# Editing a minibinder against a Clostridium putative DNA-binding domain-containing protein

The starting design is a 71-residue minibinder that lays its first helix across the target, with its second helix touching the edge of the site. The target is a putative DNA-binding domain-containing protein from Clostridium, possibly a single domain of it. All structures and outcomes here are computed predictions, not experimental measurements.

Target sequence: MEINNYIFREDVEIECKEAKGGLPKDIWETYSSFANTSGGTIYLGVKEKKGDFTVSGVDTAEKILKEFWDNLNNPKKISSNILNESNVQVLDIDNNKVIKITVLKADRRQKPVYIGENPFNQGKHSGTFRRNYEGDYKCSNEEIKRMIADQLDRSQDSLIL

Starting design: SEELRRRREELNDAYLRLEVEKLDAQEEAAANGEPEDEEEEFDYEGKLRWINQQKDRIDADLEEAERRLAQ

In silico complex, binder last:
């Protein structure tokens, strides 16, 4: 089955990343941005060029997945894991392995979803990200404060019950 | 382990409140043309570090509990 058939069947945002060198470092910016915005699907082992998708594949899916889960389950690296096993699939396309990661939108209790321990971190690859048509970019301090206020309101409401 | 997860959530709520409070103080001082208060910054950083240490202890306890259930 061709990769374009998988991609055209989805009504969600798509991000493709080459992964021949292993887990891409910028995957966490995309995870954060999808979680904080509207969700989306990440394809590892797929190259996108001007709307055309071609399979580049991954060499060792098990190693990439182990690193992915190890980082995602480390609260010092990623603020929360909002995925389960069914959100990550290994596909066989054109004799290549492709990894499909479905990131659902986080609920208010889980936002902000951020990289590192501080949601306001200004480092290039840390802090809180959001998604738009141009890709992943940092949330403003005001956006992050609103996410935190929403999260804390929900916690207070639970305690009042 | 349910108690540990609830305690961790409470600690993370406190962490986020303090980070917002710290940032608000910095922004207010900047808006008023005032220098950063180094003693206040040190106090915030100490509290934030303490909370993260408590979260780390809970994370270790949760990991140990999960390991025992897998046996």
């Amino acid at each position: 089955m061709e990769i374009n058939n998988y991609i055209f069947r989805e009504d969600v945002e798509i991000e493709c990343k080459e992964a021949k060198g292993g887990l891409p470092k910028d995957i966490w910016e995309t995870y954060s941005s999808f979680a904080n915005t509207s969700g989306g699907t990440i394809y590892l082992g797929v190259k996108e060029k001007k709307g055309d998708f071609t399979v580049s594949g991954v060499d060792t899916a098990e190693k990439i997945l182990k690193e992915f889960w190890d980082n995602l389950n480390n609260p010092k690296k990623i603020s929360s894991n909002i995925l389960n096993e069914s959100n990550v699939q290994v596909l066989d396309i054109d004799n290549n392995k492709v990894i499909k990661i479905t990131v659902l939108k986080a609920d208010r209790r889980q936002k902000p979803v951020y990289i590192g321990e501080n949601p306001f971190n200004q480092g290039k690859h840390s802090g809180t990200f959001r998604r738009n048509y141009e890709g992943d970019y940092k949330c403003s301090n005001e956006e992050i404060k609103r996410m935190i206020a929403d999260q804390l309101d929900r916690s207070q409401d639970s305690l009042i019950l | 382990s349910e108690e540990l997860r609830r305690r961790r959530e409470e600690l993370n709520d406190a962490y986020l409140r303090l980070e917002v409070e710290k940032l608000d103080a910095q922004e207010e001082a900047a808006a008023n043309g005032e220098p950063e208060d180094e003693e206040e910054e040190f106090d915030y950083e100490g509290k934030l570090r303490w909370i993260n240490q408590q979260k780390d202890r809970i994370d270790a306890d949760l990991e140990e509990a999960e390991r025992r259930l897998a046996q």

On helix 1, the binder's Leu16, Glu19, Val20 and Leu23 cover a largely nonpolar target surface that includes loop residues Pro119 and Phe120 and helical Ile148. The binder's Asp13 and Arg17 rest on target Leu152, while Asp24 and Glu27 form salt bridges with target Lys145. On helix 2, Asn52 hydrogen-bonds to target Glu117 and Asp56 pairs with target Lys76.

Each round edits the working design, the best so far, and is compared with it. Edits always refer to the binder.

## Round 1: V20S+L23E

Against the working design, V20S+L23E likely loses on binding by a wide margin. Val20 originally packs against target Phe120 and Ile148, and Leu23 against Phe120, Asn141 and Lys145. The variant has no reliable pose, so its contacts cannot be read. Polar side chains plausibly suit this greasy patch poorly, though either edit could be responsible.

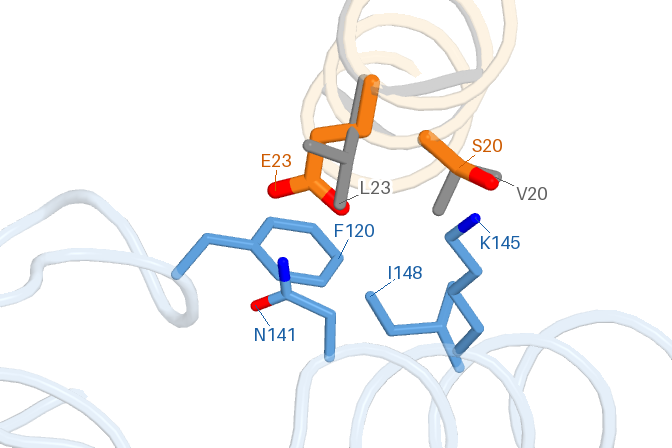
V20S+L23E, laid onto the earlier design's pose near target Phe120, Asn141, Lys145 and Ile148, with old side chains gray, new ones orange and target residues blue. The close-ups each come from a single predicted structure, whose polar contacts are dashed; only those that persist from model to model count as bonds in the text.

## Round 2: R8A+D59E

After R8A+D59E, predicted affinity for the target is much lower. Ala8 on helix 1 gives up the contact Arg8 makes with target Pro75, while position 59 on helix 2 only grazes that proline either way. Binder Asn12 gains a hydrogen bond to target Gln151. These small changes do not explain so large a drop.

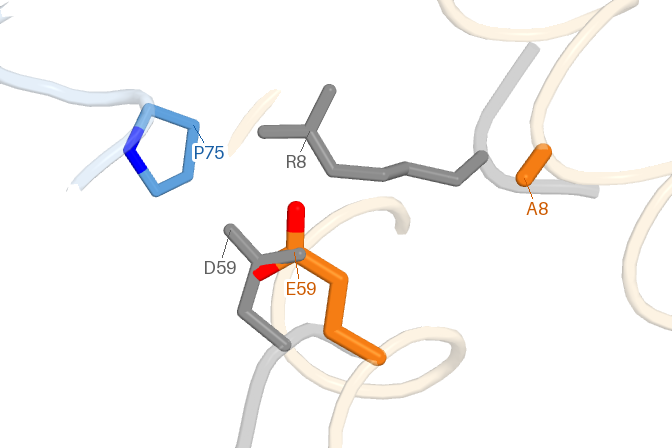
R8A+D59E beside target Pro75.

## Round 3: D13M+L16K

With D13M+L16K, modelled binding holds steady, and the working design stays. Met13 trades aspartate's hydrogen bond to target Ser155 for packing on Gln151, and still touches Leu152. Lys16 keeps leucine's contacts with target Pro119 and Ile148 and hydrogen-bonds to Gln151. Its flexible hydrocarbon stem may stand in for leucine.

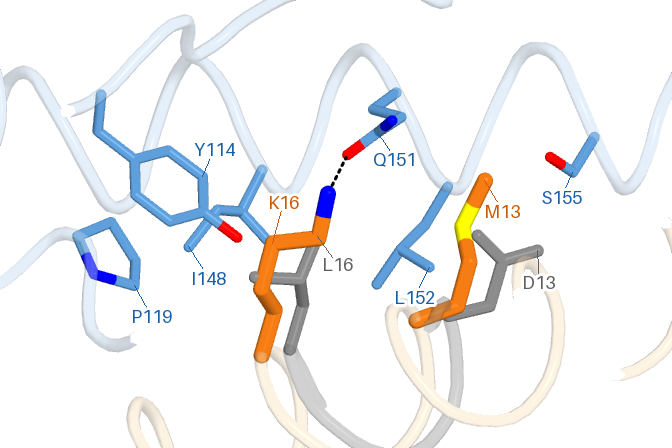
D13M+L16K among target Pro119, Ile148, Gln151, Leu152 and Ser155.

## Round 4: Y15R+L16F

Carrying Y15R+L16F, the design is predicted to be a weaker binder. Tyr15 only skims target Glu117 and Asn118, whereas Arg15 hydrogen-bonds to Tyr114. Phe16 adds target Tyr114 and Gln151 to leucine's partners, while binder Arg8 leaves target Pro75. The added contacts do not help overall, perhaps because a rigid ring fits awkwardly at position 16.

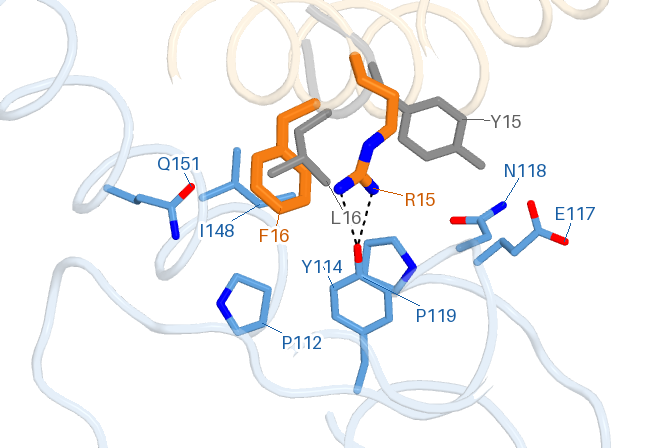
Y15R+L16F near target Tyr114, Glu117, Asn118, Pro119, Ile148 and Gln151.

## Round 5: L16F+V20A

Computed binding by the L16F+V20A variant trails far behind that of the working design. No dependable pose emerges. Leu16 and Val20 both normally rest on target Ile148, and these edits enlarge one while shrinking the other. The loss exceeds that with Y15R+L16F, suggesting that alanine is too small to replace valine against target Phe120 and Ile148.

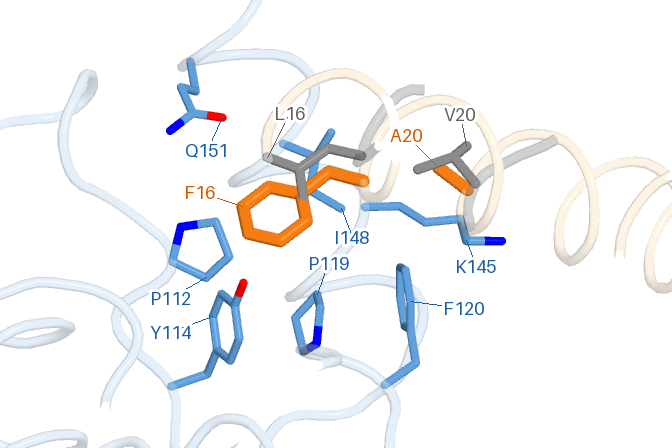
L16F+V20A with target Pro119, Phe120 and Ile148.

## Round 6: D24N+E27L

Per the model, D24N+E27L probably impairs recognition of the target severely. Both edits remove a helix 1 carboxylate that pairs with target Lys145, and the binder's placement becomes uncertain. Leucine would avoid the repulsion between Glu27 and target Glu142, but the lost attraction appears to matter more.

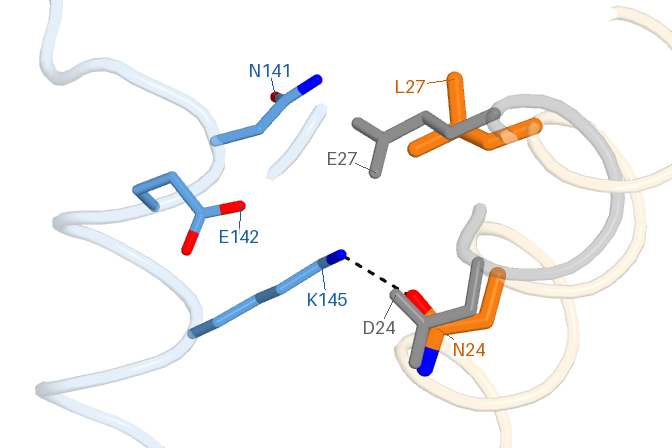
D24N+E27L near target Asn141, Glu142 and Lys145.

## Round 7: E27F+D56S

Against the working design, E27F+D56S likely loses heavily on binding. Phe27 forfeits the salt bridge to target Lys145 and finds no lasting partner. Ser56 reduces the salt bridge with target Lys76 to a hydrogen bond. Binder Val20 now touches target Lys145, but that apparently cannot replace the lost charge pairing.

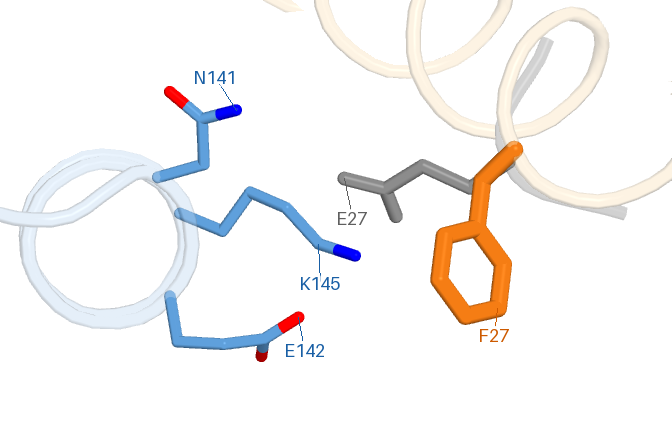
E27F beside target Asn141, Glu142 and Lys145.

## Round 8: E27D+D59L

After E27D+D59L, predicted affinity is about the same, and neither edit is kept. The shorter Asp27 retains the salt bridge to target Lys145 without crowding Glu142. Leu59 packs against target Pro75 and Lys76, where aspartate has hardly any contact. Set beside the leucine and phenylalanine variants, this suggests that charge matters more than length at position 27.

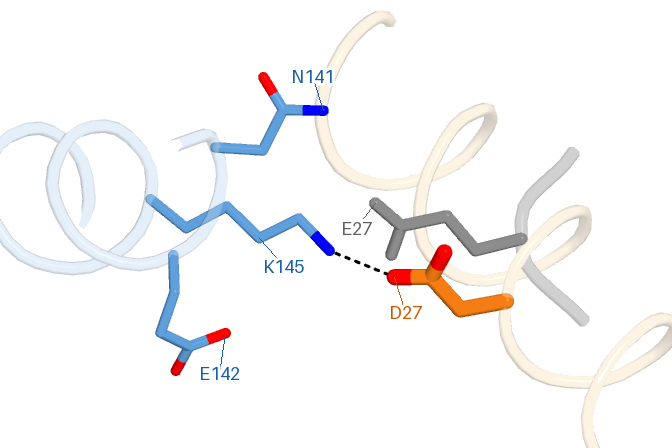
E27D beside target Asn141, Glu142 and Lys145.

## Round 9: E9H+E19W

With E9H+E19W, modelled binding improves, and the variant becomes the working design. Glu19 packs only on target Phe120, whereas Trp19 spreads over Asn118, Pro119 and Phe120 and hydrogen-bonds to the Glu117 backbone. His9 brushes target Arg109, where glutamate has no stable partner. Binder Arg8 and Leu16 lose target Pro75 and Pro119, respectively. The broad indole ring on this loop is the likelier source of the gain, though the edits are not tested separately.

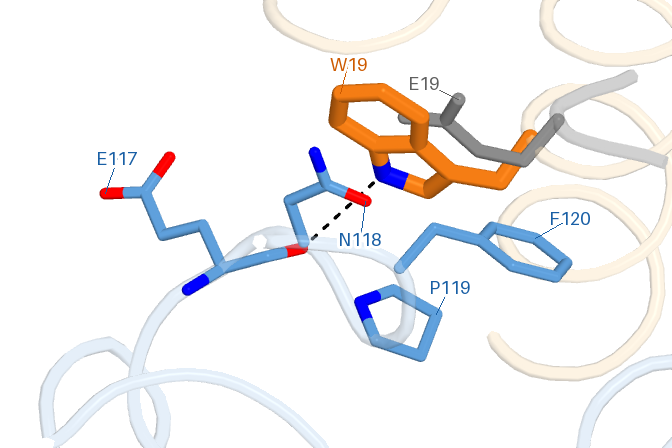
E19W with target Glu117, Asn118, Pro119 and Phe120.

## Round 10: W19V+P35E

Carrying W19V+P35E, the design is predicted to be a far weaker binder. Val19 keeps only target Phe120 from tryptophan's footprint, although binder Leu16 regains target Pro119. Position 35, in the binder's loop, has no steady target contact either way. The result supports a role for the large ring, but losing the proline could also affect the binder's shape.

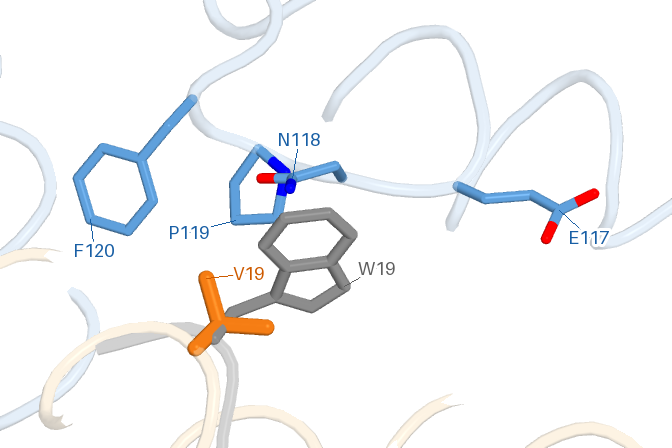
W19V with target Glu117, Asn118, Pro119 and Phe120.

## Round 11: D13H+N32R

Computed binding by the D13H+N32R variant resembles that of the working design, which is retained. Asp13 by now hydrogen-bonds to target Gln151 and Ser155. His13 keeps the Gln151 bond and the packing on Leu152, drops Ser155 and adds Ile148, seemingly an even exchange. Binder His9 engages target Arg109 more closely, while position 32 stays out of the interface.

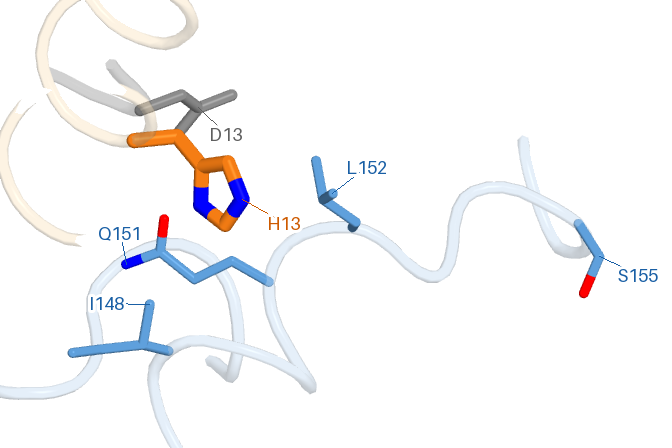
D13H among target Ile148, Gln151, Leu152 and Ser155.

## Round 12: D13E+D59E

Per the model, D13E+D59E probably leaves recognition of the target intact, and it is set aside. Glu13 stays on target Leu152 and exchanges aspartate's hydrogen bonds for a salt bridge with Arg154. Glu59 loses a faint contact with target Pro75. Its apparent harmlessness here casts suspicion on R8A in round 2, although the backgrounds differ.

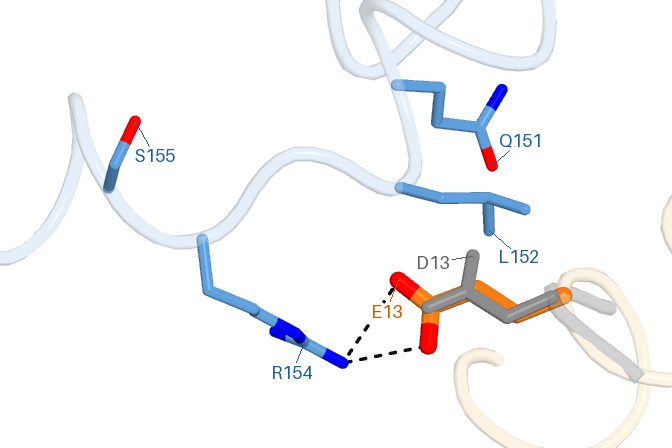
D13E near target Gln151, Leu152, Arg154 and Ser155.

## Round 13: D13Q+L23V

Against the working design, D13Q+L23V likely wins on binding, and both edits are carried forward. Gln13 still packs on target Leu152 but lacks the hydrogen bonds to Gln151 and Ser155. Val23 keeps target Phe120 and releases Asn141 and Lys145. Binder Gln26 gains a hydrogen bond to target Gln122, while Trp19 loses its bond to the target backbone. The contacts do not readily explain the gain, and neither edit can be credited alone.

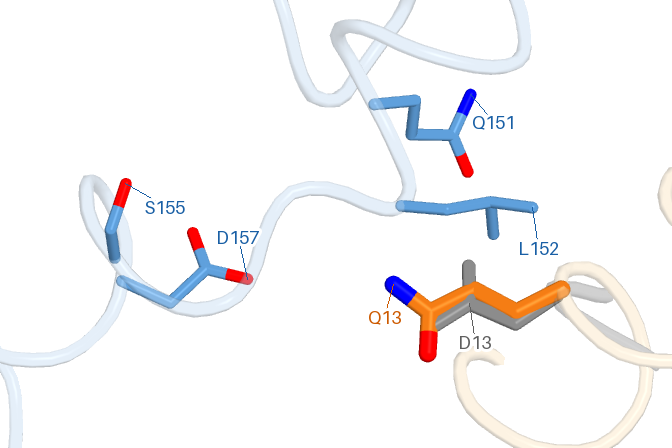
D13Q near target Gln151, Leu152, Ser155 and Asp157.

## Round 14: E36V+K47R

After E36V+K47R, predicted affinity is essentially unchanged, so the working design stands. Position 36 in the loop and position 47 on helix 2 have no lasting target contact before or after, which probably explains the tie.

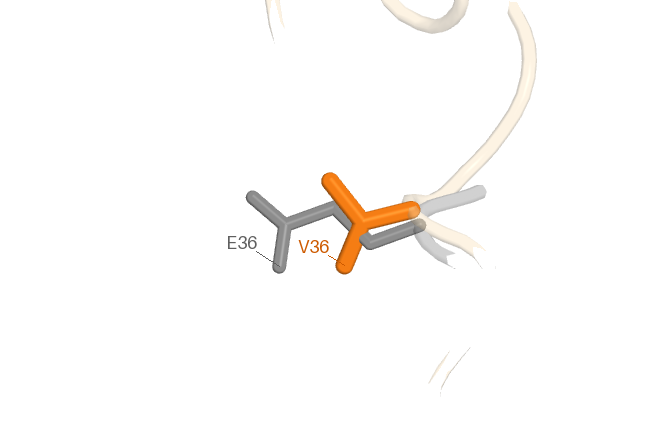
E36V, with no target residue close enough to be drawn.

## Round 15: D24N+E27R

With D24N+E27R, modelled binding deteriorates. The salt bridges to target Lys145 disappear, as does Glu27's hydrogen bond to target Asn141. The binder adopts a different pose, with Asn24 unpartnered and Arg27 against target Leu91 and Ile93. The acidic pair therefore seems to help set where the helix docks.

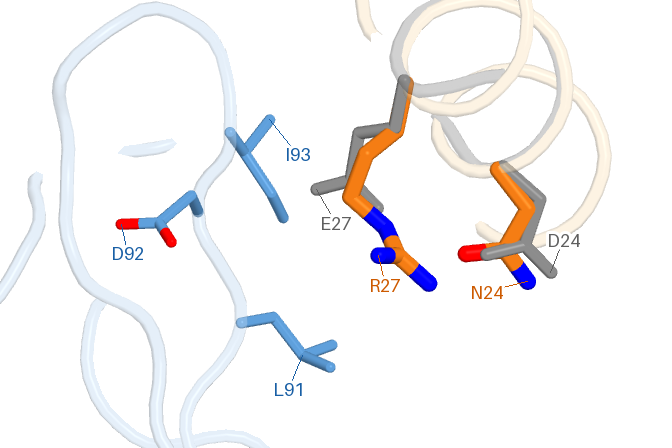
D24N+E27R near target Leu91, Asp92 and Ile93, with the earlier binder laid onto the variant's pose.

## Round 16: R8Y+N52S

Carrying R8Y+N52S, the design is predicted to bind much as before, and it is not adopted. Arg8 now only grazes target Pro75, and Tyr8 does likewise. Asn52 lightly touches target Lys76 and Glu117, and Ser52 just the latter. Both positions appear peripheral at this stage.

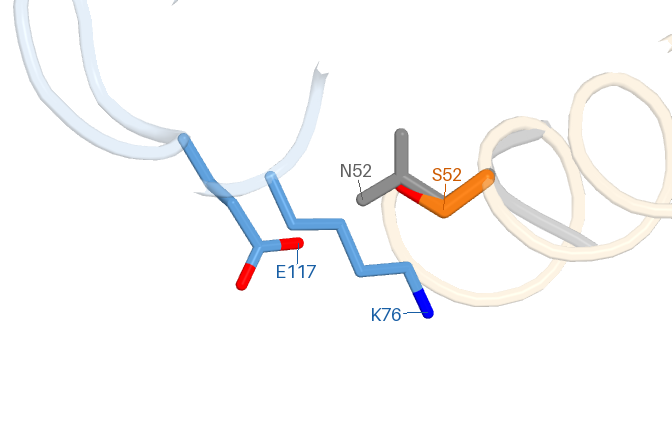
N52S beside target Lys76 and Glu117.

## Round 17: N12H+D56K

Computed binding by the N12H+D56K variant is similar to that of the working design, which remains in place. His12 skims target Tyr114, as asparagine does, and also Gln151. Lys56 turns the salt bridge with target Lys76 into a meeting of like charges. That this is tolerated suggests the bridge is dispensable, and points toward E27F as the costlier edit in round 7.

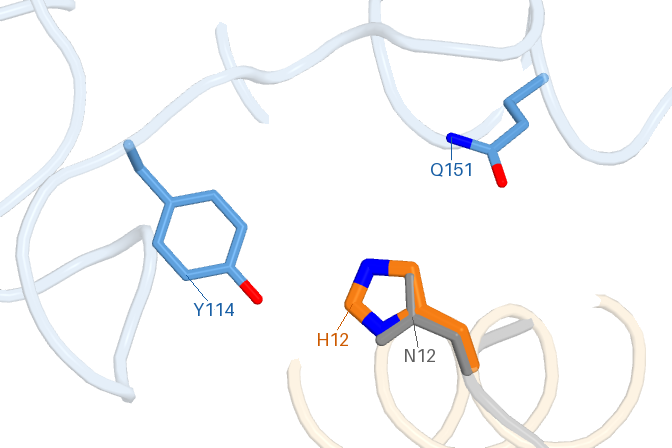
N12H beside target Tyr114 and Gln151.

## Round 18: L16W+Q26L

Per the model, L16W+Q26L probably impairs recognition of the target, and it is discarded. Trp16 extends leucine's packing on target Tyr114 and Ile148 to Pro112, Pro119 and Leu152, and hydrogen-bonds to Gln151. However, Leu26 loses the hydrogen bond to target Gln122, binder Tyr15 leaves target Glu117, and binder Arg17 leaves target Leu152. The bulky ring may unseat its neighbors, though Q26L could share the cost.

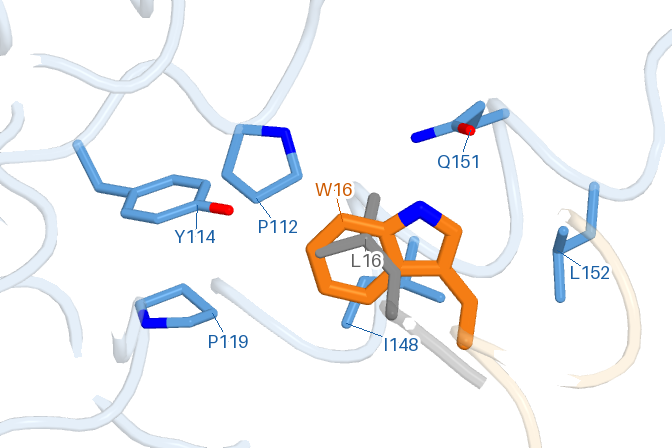
L16W among target Pro112, Tyr114, Pro119, Ile148, Gln151 and Leu152.

## The final design

The best design overall comes from round 13 and carries E9H+D13Q+E19W+L23V. It is predicted to bind far better than the starting design, with a confidently modelled interface.

Final design: SEELRRRRHELNQAYLRLWVEKVDAQEEAAANGEPEDEEEEFDYEGKLRWINQQKDRIDADLEEAERRLAQ

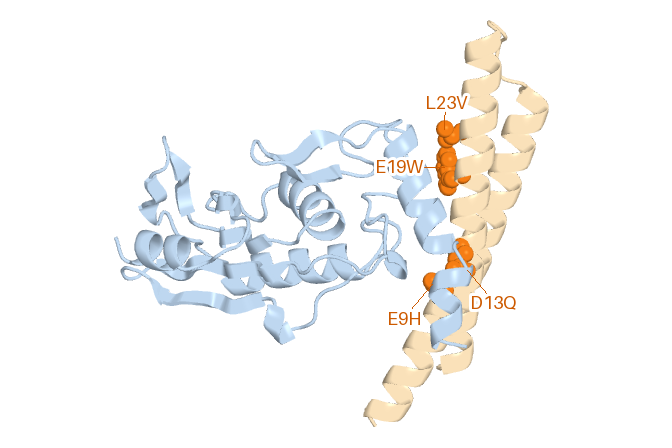
The final complex, with the target pale blue, the binder pale orange and side chains that differ from the start as orange spheres.

## What the predictions favor

Because the edits come in pairs, preferences at single positions are inferences. Binder helix 1 carries the interface. The predictions favor a large aromatic at position 19 over target Asn118, Pro119 and Phe120, valine at 20 against Ile148, and a compact hydrophobe at 23 against Phe120. Position 16 suits leucine, or a flexible chain such as lysine, against target Ile148.

Acids at binder positions 24 and 27 are favored opposite target Lys145, with either aspartate or glutamate serving at 27. Position 13 accepts varied side chains that pack on target Leu152, and the best design has glutamine there. Gln26, which hydrogen-bonds to target Gln122, may be worth keeping, while the helix 2 contacts appear more forgiving.

The predictions disfavor aromatic rings at 16, shrinking positions 19 or 20, making 20 and 23 polar together, and removing the negative charge facing target Lys145. Alanine at 8 also warrants caution. Extra contacts alone are no guarantee of better predicted binding.